Designing a minibinder against a Streptomycetaceae DUF2087 protein

The target is a DUF2087 domain-containing protein from Streptomycetaceae.

Target sequence: MSAAPDTLPARTPSSASRTHSVEALFSRGRLVAIPRRPARREQLLTHLADTLFERERAYTESEVNEALRTVHEDCSALRRYLVVAGLMVRTRDGASYRRGR

Starting binder sequence: QSPEERRHRRRIRYYERLSRRNPGNPRADFALYMAKAPYIRYIRRERAAAAAGGGGSAASLKKALKKLMKSSKND

Predicted starting complex, target first:
């Protein structure tokens, strides 16, 4: 325990480590269940947004649902969670979605 | 089908088989999910190109996406 407090070793896991934390949520290429714990759900949602949806592109609700349905039957729940988390943003006219953060 | 589409489909079939042969293996199961994501992005890119005046493959791309959604019912 000799490390200086201000300059702790860069031991932070890579983004690959965050991907590993969500691996247990999948069976046969699909999400088993949407996590109840908010922090774990946020990790999953961030991963889904990053893998399924490109920044600077608009998507129809049907396109969003189609992509999410490849992952989970309840695509509407996932879509809602993505919007609530700010990872997807419904456009001002309500006709489309885009990546938020 | 284009060579790129065939590569995506071959990769997905490989991981489908791997997941089936290794039930409960989280790496195999997750790898299948990871193989689907680039194909979905490819389909969306090609559908956008077809809408912009490219024409010819929109129905095939729609069927491909529906197949990805349909296979989800096996879980």

All structures and binding effects described here are computed predictions, and none has been measured.

The first mutant has valine in place of Met69, a residue in the binder's third helix that rests against target Glu66 and Arg69. It is predicted to bind more weakly than the starting design, which is retained. The mutant cannot be placed reliably on the target, so no new contacts can be read, but valine may be too short to cover the surface that methionine reaches.

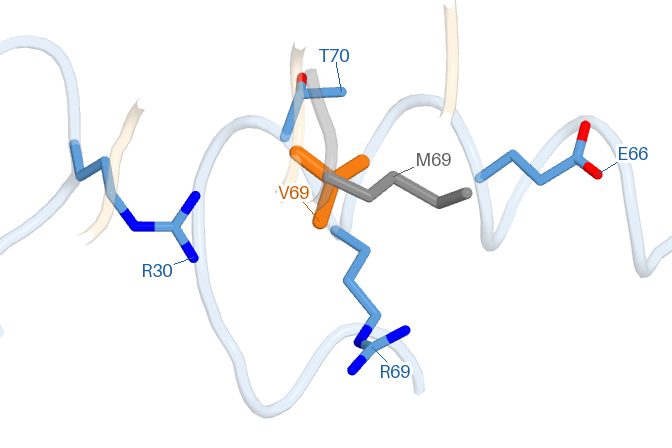
Valine (new, orange) in place of Met69 (old, gray), overlaid on the starting pose, with target Arg30, Glu66, Arg69 and Thr70 in blue. Each close-up shows one of several predicted models, with close polar atoms joined by dashes; only those that persist from model to model count as bonds in the text.

In the binder's second helix, asparagine in place of Arg27 is paired with glutamine in place of Asp29. Arg27 only grazes target Glu23, while Asp29 lies against target Ser27 and Arg28 and hydrogen bonds to that loop's backbone at Arg28 and Gly29. Predicted binding is worse, and neither replacement is kept. No dependable pose emerges. Disturbing the aspartate's fit against the loop could be the cause, but the effects of the replacements cannot be separated.

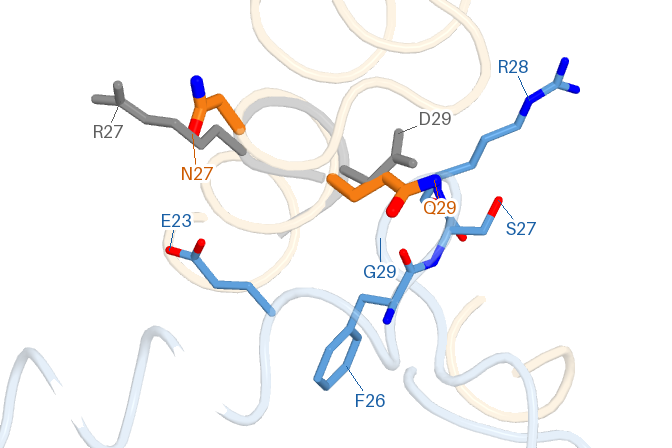
Asparagine in place of Arg27 and glutamine in place of Asp29, overlaid on the earlier pose near target Glu23 and Phe26 to Gly29.

Proline in place of Asp75 changes the binder's C-terminal residue, which brushes target Arg28. Predicted binding is about the same, and the starting design stays. The proline has no lasting contact with the target, and a new salt bridge from binder Lys73 to target Glu73 brings no evident benefit.

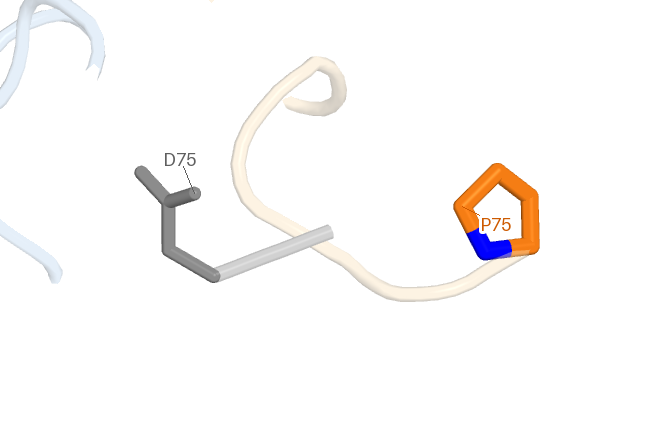
Proline in place of Asp75, with the earlier binder overlaid on the new pose and no target residue near enough to show.

The next mutant carries alanine in place of Arg44, a second-helix residue that hydrogen bonds to the backbone of target Leu52 and leans on target Tyr59. It is predicted to bind far more tightly and becomes the best design so far. Alanine makes only faint contact with target Arg57 and Tyr59, but binder Leu68 now settles against target Thr70. The arginine's bulk or charge probably costs more in this partly nonpolar spot than its hydrogen bond returns, and removing it may let the helices seat better.

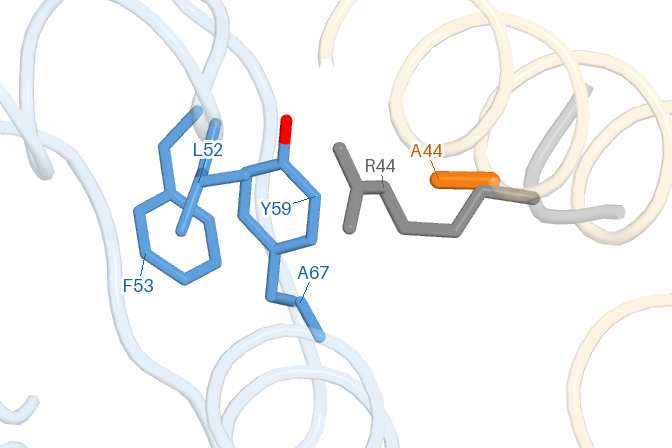
Alanine in place of Arg44, beside target Leu52, Phe53, Tyr59 and Ala67.

Leucine in place of Ala44 then enlarges the side chain that only skims target Arg57 and Tyr59. The modelled interface improves, and leucine is carried forward. Its side chain fits against target Tyr59 and Glu63, and its backbone hydrogen bonds to target Arg57. The site evidently has room for more than a methyl group, and a medium-sized nonpolar residue probably covers the tyrosine ring without the burden of arginine's length and charge.

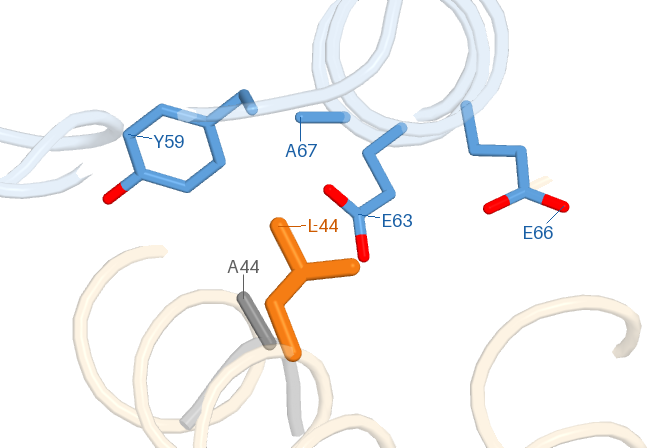
Leucine in place of Ala44, with target Tyr59, Glu63, Glu66 and Ala67.

With Leu44 present, binder Met69 touches target Glu66, Arg69 and Thr70. Glutamine in place of Met69 leaves predicted binding essentially unchanged, so methionine stays. Glutamine still lies against target Arg69 and Thr70, and it forms hydrogen bonds through its side chain to the backbone of target Glu66 and through its own backbone to target Arg30. Being uncharged and of similar length, it seems able to do methionine's job.

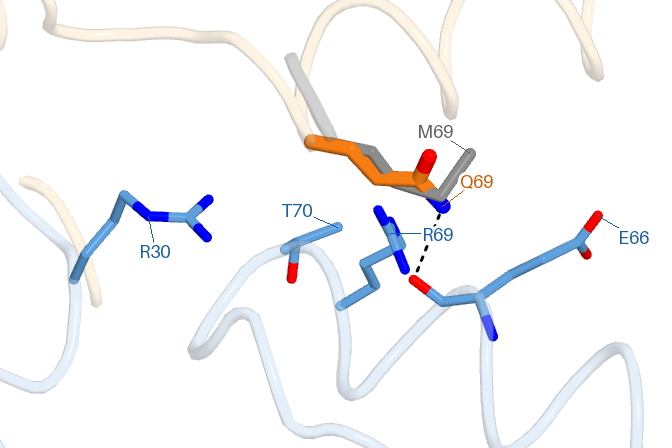
Glutamine in place of Met69, among target Arg30, Glu66, Arg69 and Thr70.

Lysine in place of Pro26 and arginine in place of Ala48 come together, toward opposite ends of the binder's second helix. The proline has only glancing contact with target Glu23 and Ala24, as does the alanine with target Arg57. This mutant is predicted to bind better, and both replacements join Leu44 in the best design so far. Lys26 rests on target Ala24. Arg48 forms a salt bridge with target Glu63 and a hydrogen bond to the backbone of target Ala58, while binder Met69 loses touch with target Thr70. The new polar contacts plausibly outweigh the repulsion between Arg48 and nearby target Arg57, although neither replacement is tested alone and either could supply the gain.

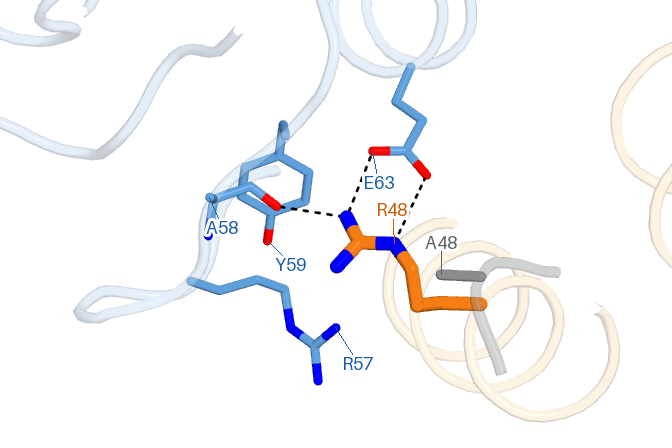
Arginine in place of Ala48, with target Arg57, Ala58, Tyr59 and Glu63.

Glutamine in place of Met69 is tried again on this new background, where the methionine contacts target Glu66 and Arg69. The modelled interface is neither better nor worse, and the replacement is not adopted. Glutamine makes the same hydrogen bonds as before and touches target Arg69 and Thr70, while binder Leu68 comes away from that threonine. The gains and the loss may roughly cancel.

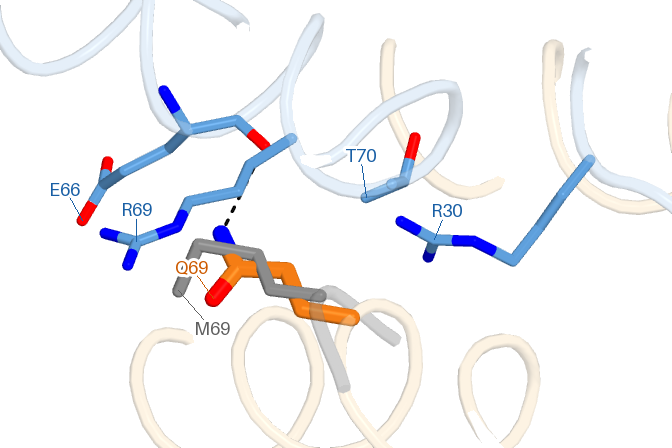
Glutamine in place of Met69, next to target Arg30, Glu66, Arg69 and Thr70.

Phenylalanine in place of Tyr33 removes a hydroxyl group from the binder's second helix. The tyrosine sits among target Phe26, Gly29, His47, Leu48, Thr51 and Val71 and hydrogen bonds to the threonine. There is no clear change in predicted binding, and tyrosine remains. Phenylalanine loses the link to target Thr51 but keeps the other neighbours, which suggests that the ring matters more than the hydroxyl in this largely nonpolar pocket.

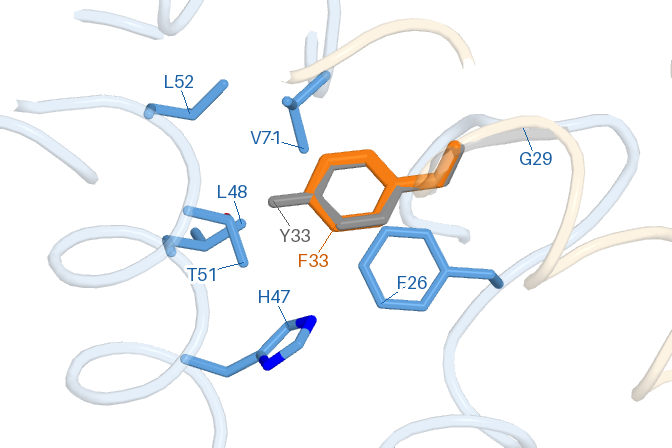
Phenylalanine in place of Tyr33, surrounded by target Phe26, Gly29, His47, Leu48, Thr51, Leu52 and Val71.

Lysine in place of Met69 puts a positive charge where the binder meets target Glu66 and Arg69. The modelled interface deteriorates, so methionine is kept. Lysine finds no stable partner, binder Arg47 loses its salt bridge to target Glu66, and binder Leu68 leaves target Thr70. Instead, binder Ser57 hydrogen bonds to target Glu63 and binder Leu61 meets target Glu66. Repulsion from target Arg30 and Arg69 may be shifting the third helix.

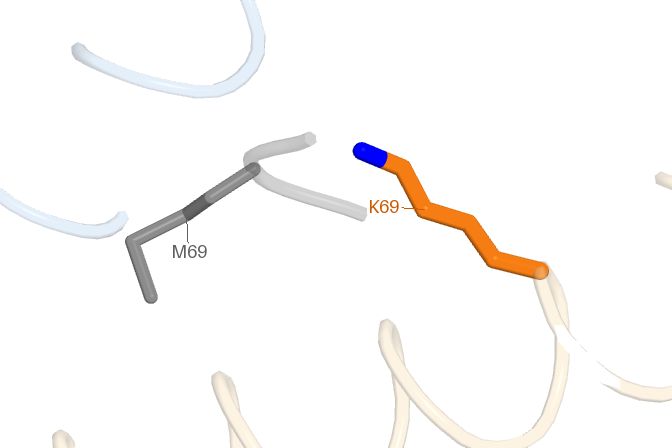
Lysine in place of Met69, with the earlier binder superimposed on the new pose and no target residue within drawing range.

Another mutant has tyrosine in place of Asp29, the binder residue that lies along the target's Ser27 to Gly29 loop and hydrogen bonds to its backbone. It is predicted to bind about as well as the best design so far and is set aside. Tyrosine touches only target Arg28, without the hydrogen bonds. Binder Lys26, Phe30 and Leu32 lose contact with target Ala24, His47 and Arg28, respectively, while binder Tyr33 gains a hydrogen bond to target His47. The contacts do not explain why these losses cost so little, but the aspartate appears dispensable on this background.

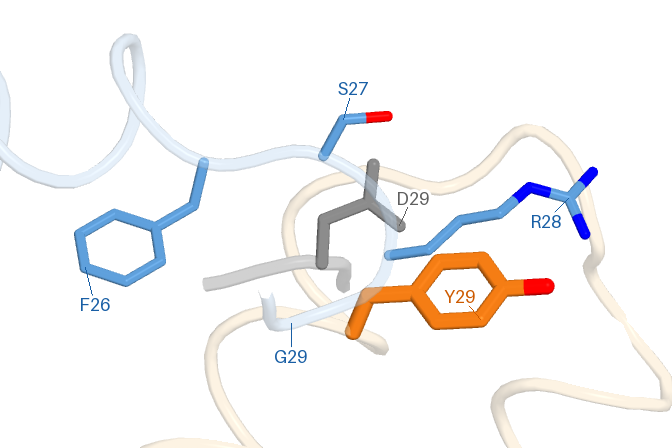
Tyrosine in place of Asp29, alongside target Phe26, Ser27, Arg28 and Gly29.

Arginine in place of Lys36 keeps the positive charge on a second-helix residue that scarcely reaches target Arg28. Predicted binding holds steady, and lysine stays. The arginine hydrogen bonds to the backbone of target Arg28, but binder Ile40 parts from target Leu52, perhaps offsetting any benefit.

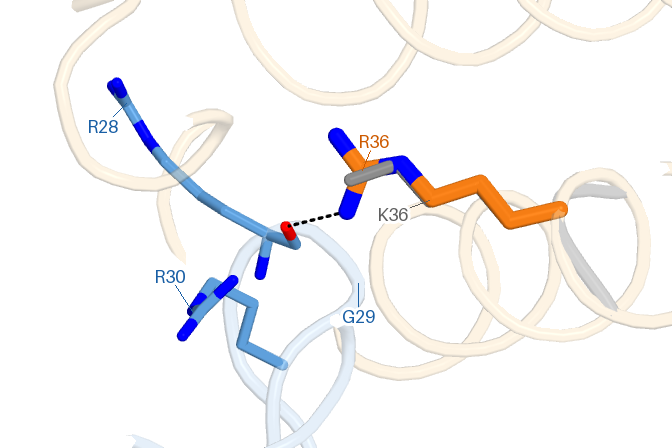
Arginine in place of Lys36, near target Arg28, Gly29 and Arg30.

Aspartate in place of Arg45 is combined with aspartate in place of Met69. The arginine, in the second helix, lies against target Arg57, and the methionine against target Glu66 and Arg69. The mutant is predicted to bind more weakly, and both replacements are dropped. Asp45 forms a salt bridge with target Arg57, and Asp69 with target Arg30. However, the changes seen with lysine at position 69 recur: binder Arg47 and Leu68 lose their partners while binder Ser57 and Leu61 gain new ones. That resemblance suggests that either charge at position 69 unsettles the packing, though Asp45 may share the responsibility.

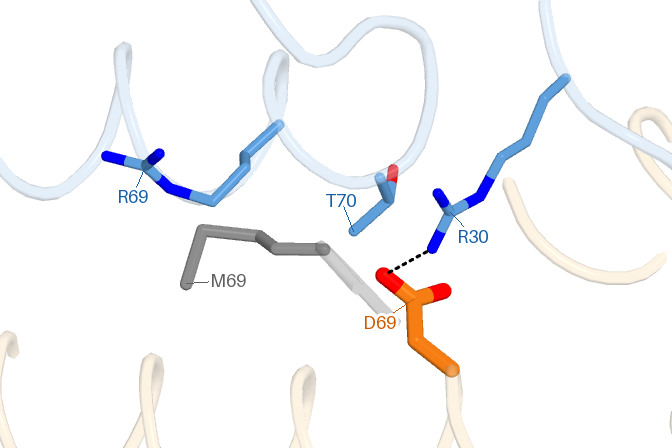
Aspartate in place of Met69, with the earlier binder overlaid on the new pose beside target Arg30, Arg69 and Thr70.

Phenylalanine in place of Tyr33 and arginine in place of Lys36 are now tried together. The tyrosine fills the pocket around target Phe26 and Leu48 and bonds to target Thr51, while the lysine just reaches target Arg28. The modelled interface is about as good as before, and the pair is not carried forward. Phe33 keeps the pocket contacts without the hydrogen bond, and Arg36 again bonds to the backbone of target Arg28. Binder Met69 regains target Thr70 as binder Ile40 loses target Leu52. The replacements show no sign of reinforcing each other.

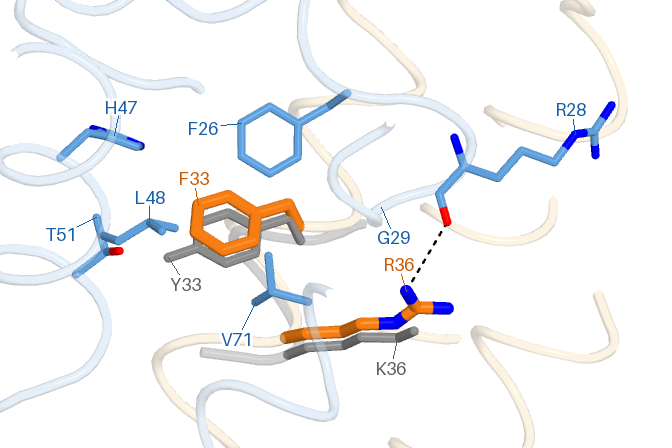
Phenylalanine in place of Tyr33 and arginine in place of Lys36, with target residues including Phe26, Arg28, His47, Leu48 and Thr51.

In the binder's first helix, methionine in place of Tyr15 alters a residue in marginal contact with target Leu8. This makes little difference to predicted binding, and tyrosine is retained. Methionine has no persistent target contact, so the position probably lies outside the working interface.

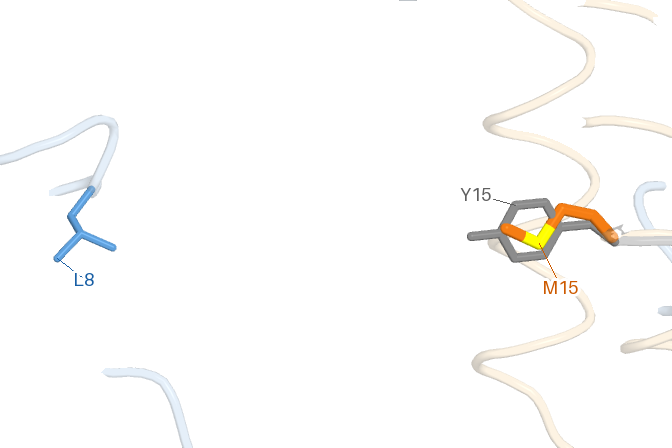
Methionine in place of Tyr15, near target Leu8.

Arginine in place of Met34 brings a charge to a second-helix position that rests on target His47 and Thr51. Predicted binding is comparable, and the best design so far keeps its methionine. The arginine does not settle on the target, which implies that the methionine's contacts add little.

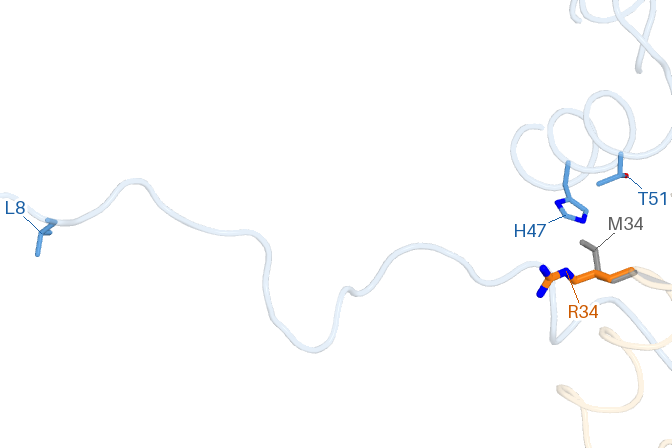
Arginine in place of Met34, with target Leu8, His47 and Thr51.

In the binder's tail, asparagine in place of Ser71 changes a residue that lightly touches target Arg30. The mutant is predicted to bind much as before and is not kept. Asparagine merely brushes target Arg28 and Arg30, probably too loosely to matter.

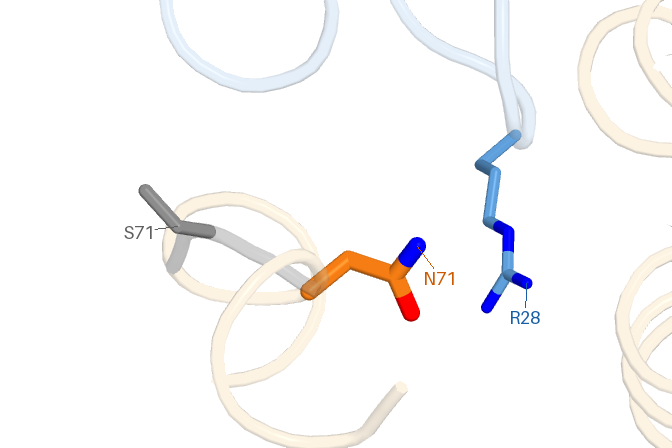
Asparagine in place of Ser71, with the earlier binder superimposed on the new pose near target Arg28.

Phenylalanine in place of Leu32 sets a ring where the second helix lies against target Arg28 and Gly29. The modelled interface shows no net change, so leucine stays. The ring covers the same residues. Binder Lys26 and Lys36 gain hydrogen bonds to the target backbone at Ala24 and Gly29, respectively, and binder Tyr33 switches its hydrogen bond from target Thr51 to His47. Meanwhile, binder Ala37 and Ile40 draw away from target Thr51 and Leu52. The larger residue seems to trade packing for polar contacts of similar worth.

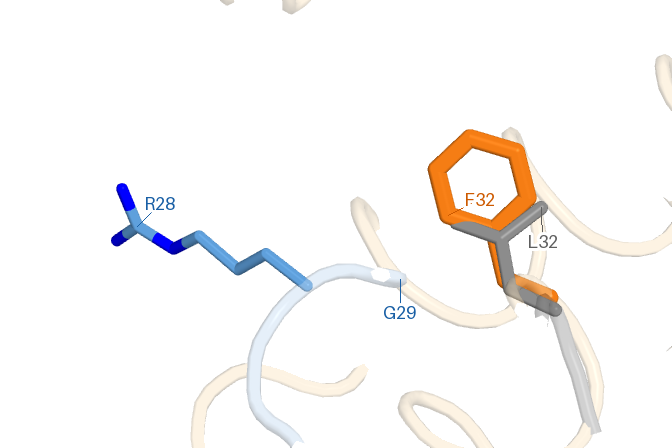
Phenylalanine in place of Leu32, beside target Arg28 and Gly29.

Serine in place of Phe30 removes a second-helix ring that contacts target Val22, Glu23, Phe26 and His47. Predicted binding stays roughly level, and phenylalanine is retained. Serine touches only target Glu23, and the contacts offer no explanation for why losing the ring is tolerated.

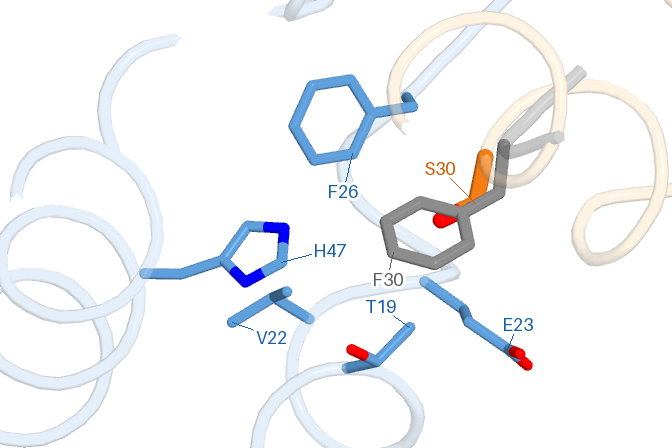
Serine in place of Phe30, with target Thr19, Val22, Glu23, Phe26 and His47.

The best design overall has lysine in place of Pro26, leucine in place of Arg44 and arginine in place of Ala48. It is predicted to bind far more tightly than the starting design, and its interface is modelled with confidence.

Final binder sequence: QSPEERRHRRRIRYYERLSRRNPGNKRADFALYMAKAPYIRYILRERRAAAAGGGGSAASLKKALKKLMKSSKND

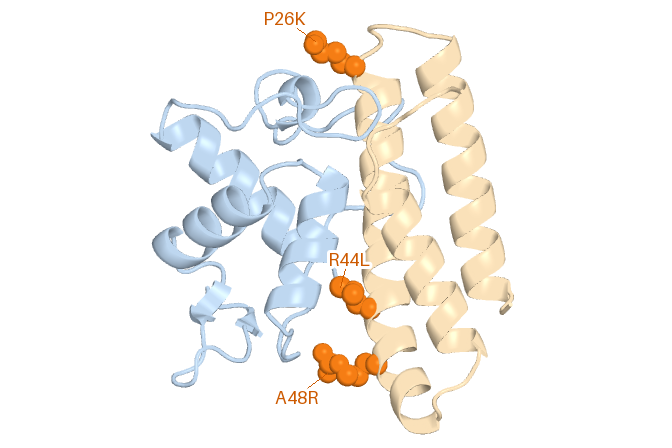
The whole final complex, with the target in pale blue, the binder in pale orange and the changed side chains Lys26, Leu44 and Arg48 as orange spheres.

For this target, the predictions favor a binder whose second helix carries most of the interface, with support from the third. The clearest preference is at binder position 44, facing target Tyr59, where a nonpolar side chain is favored: alanine does far better than arginine, and leucine better still. Lys26 and Arg48 are favored as a pair, with binder Arg48 and Arg47 forming salt bridges to target Glu63 and Glu66, respectively. At binder position 33, either tyrosine or phenylalanine fills the pocket formed by target Phe26, His47, Leu48 and Val71. Binder Ala37, Ile40, Arg41, Leu65 and Leu68 also line the interface, though their preferences are untested.

At binder position 69, the predictions favor a long, uncharged side chain such as methionine or glutamine. They argue against valine or lysine there, against arginine at position 44, and against the combinations of Asn27 with Gln29 and Asp45 with Asp69. The single replacements tried at binder positions 15, 29, 30, 32, 34, 36, 71 and 75 hardly move predicted binding, and an added hydrogen bond or salt bridge often brings no predicted gain when packing is lost elsewhere.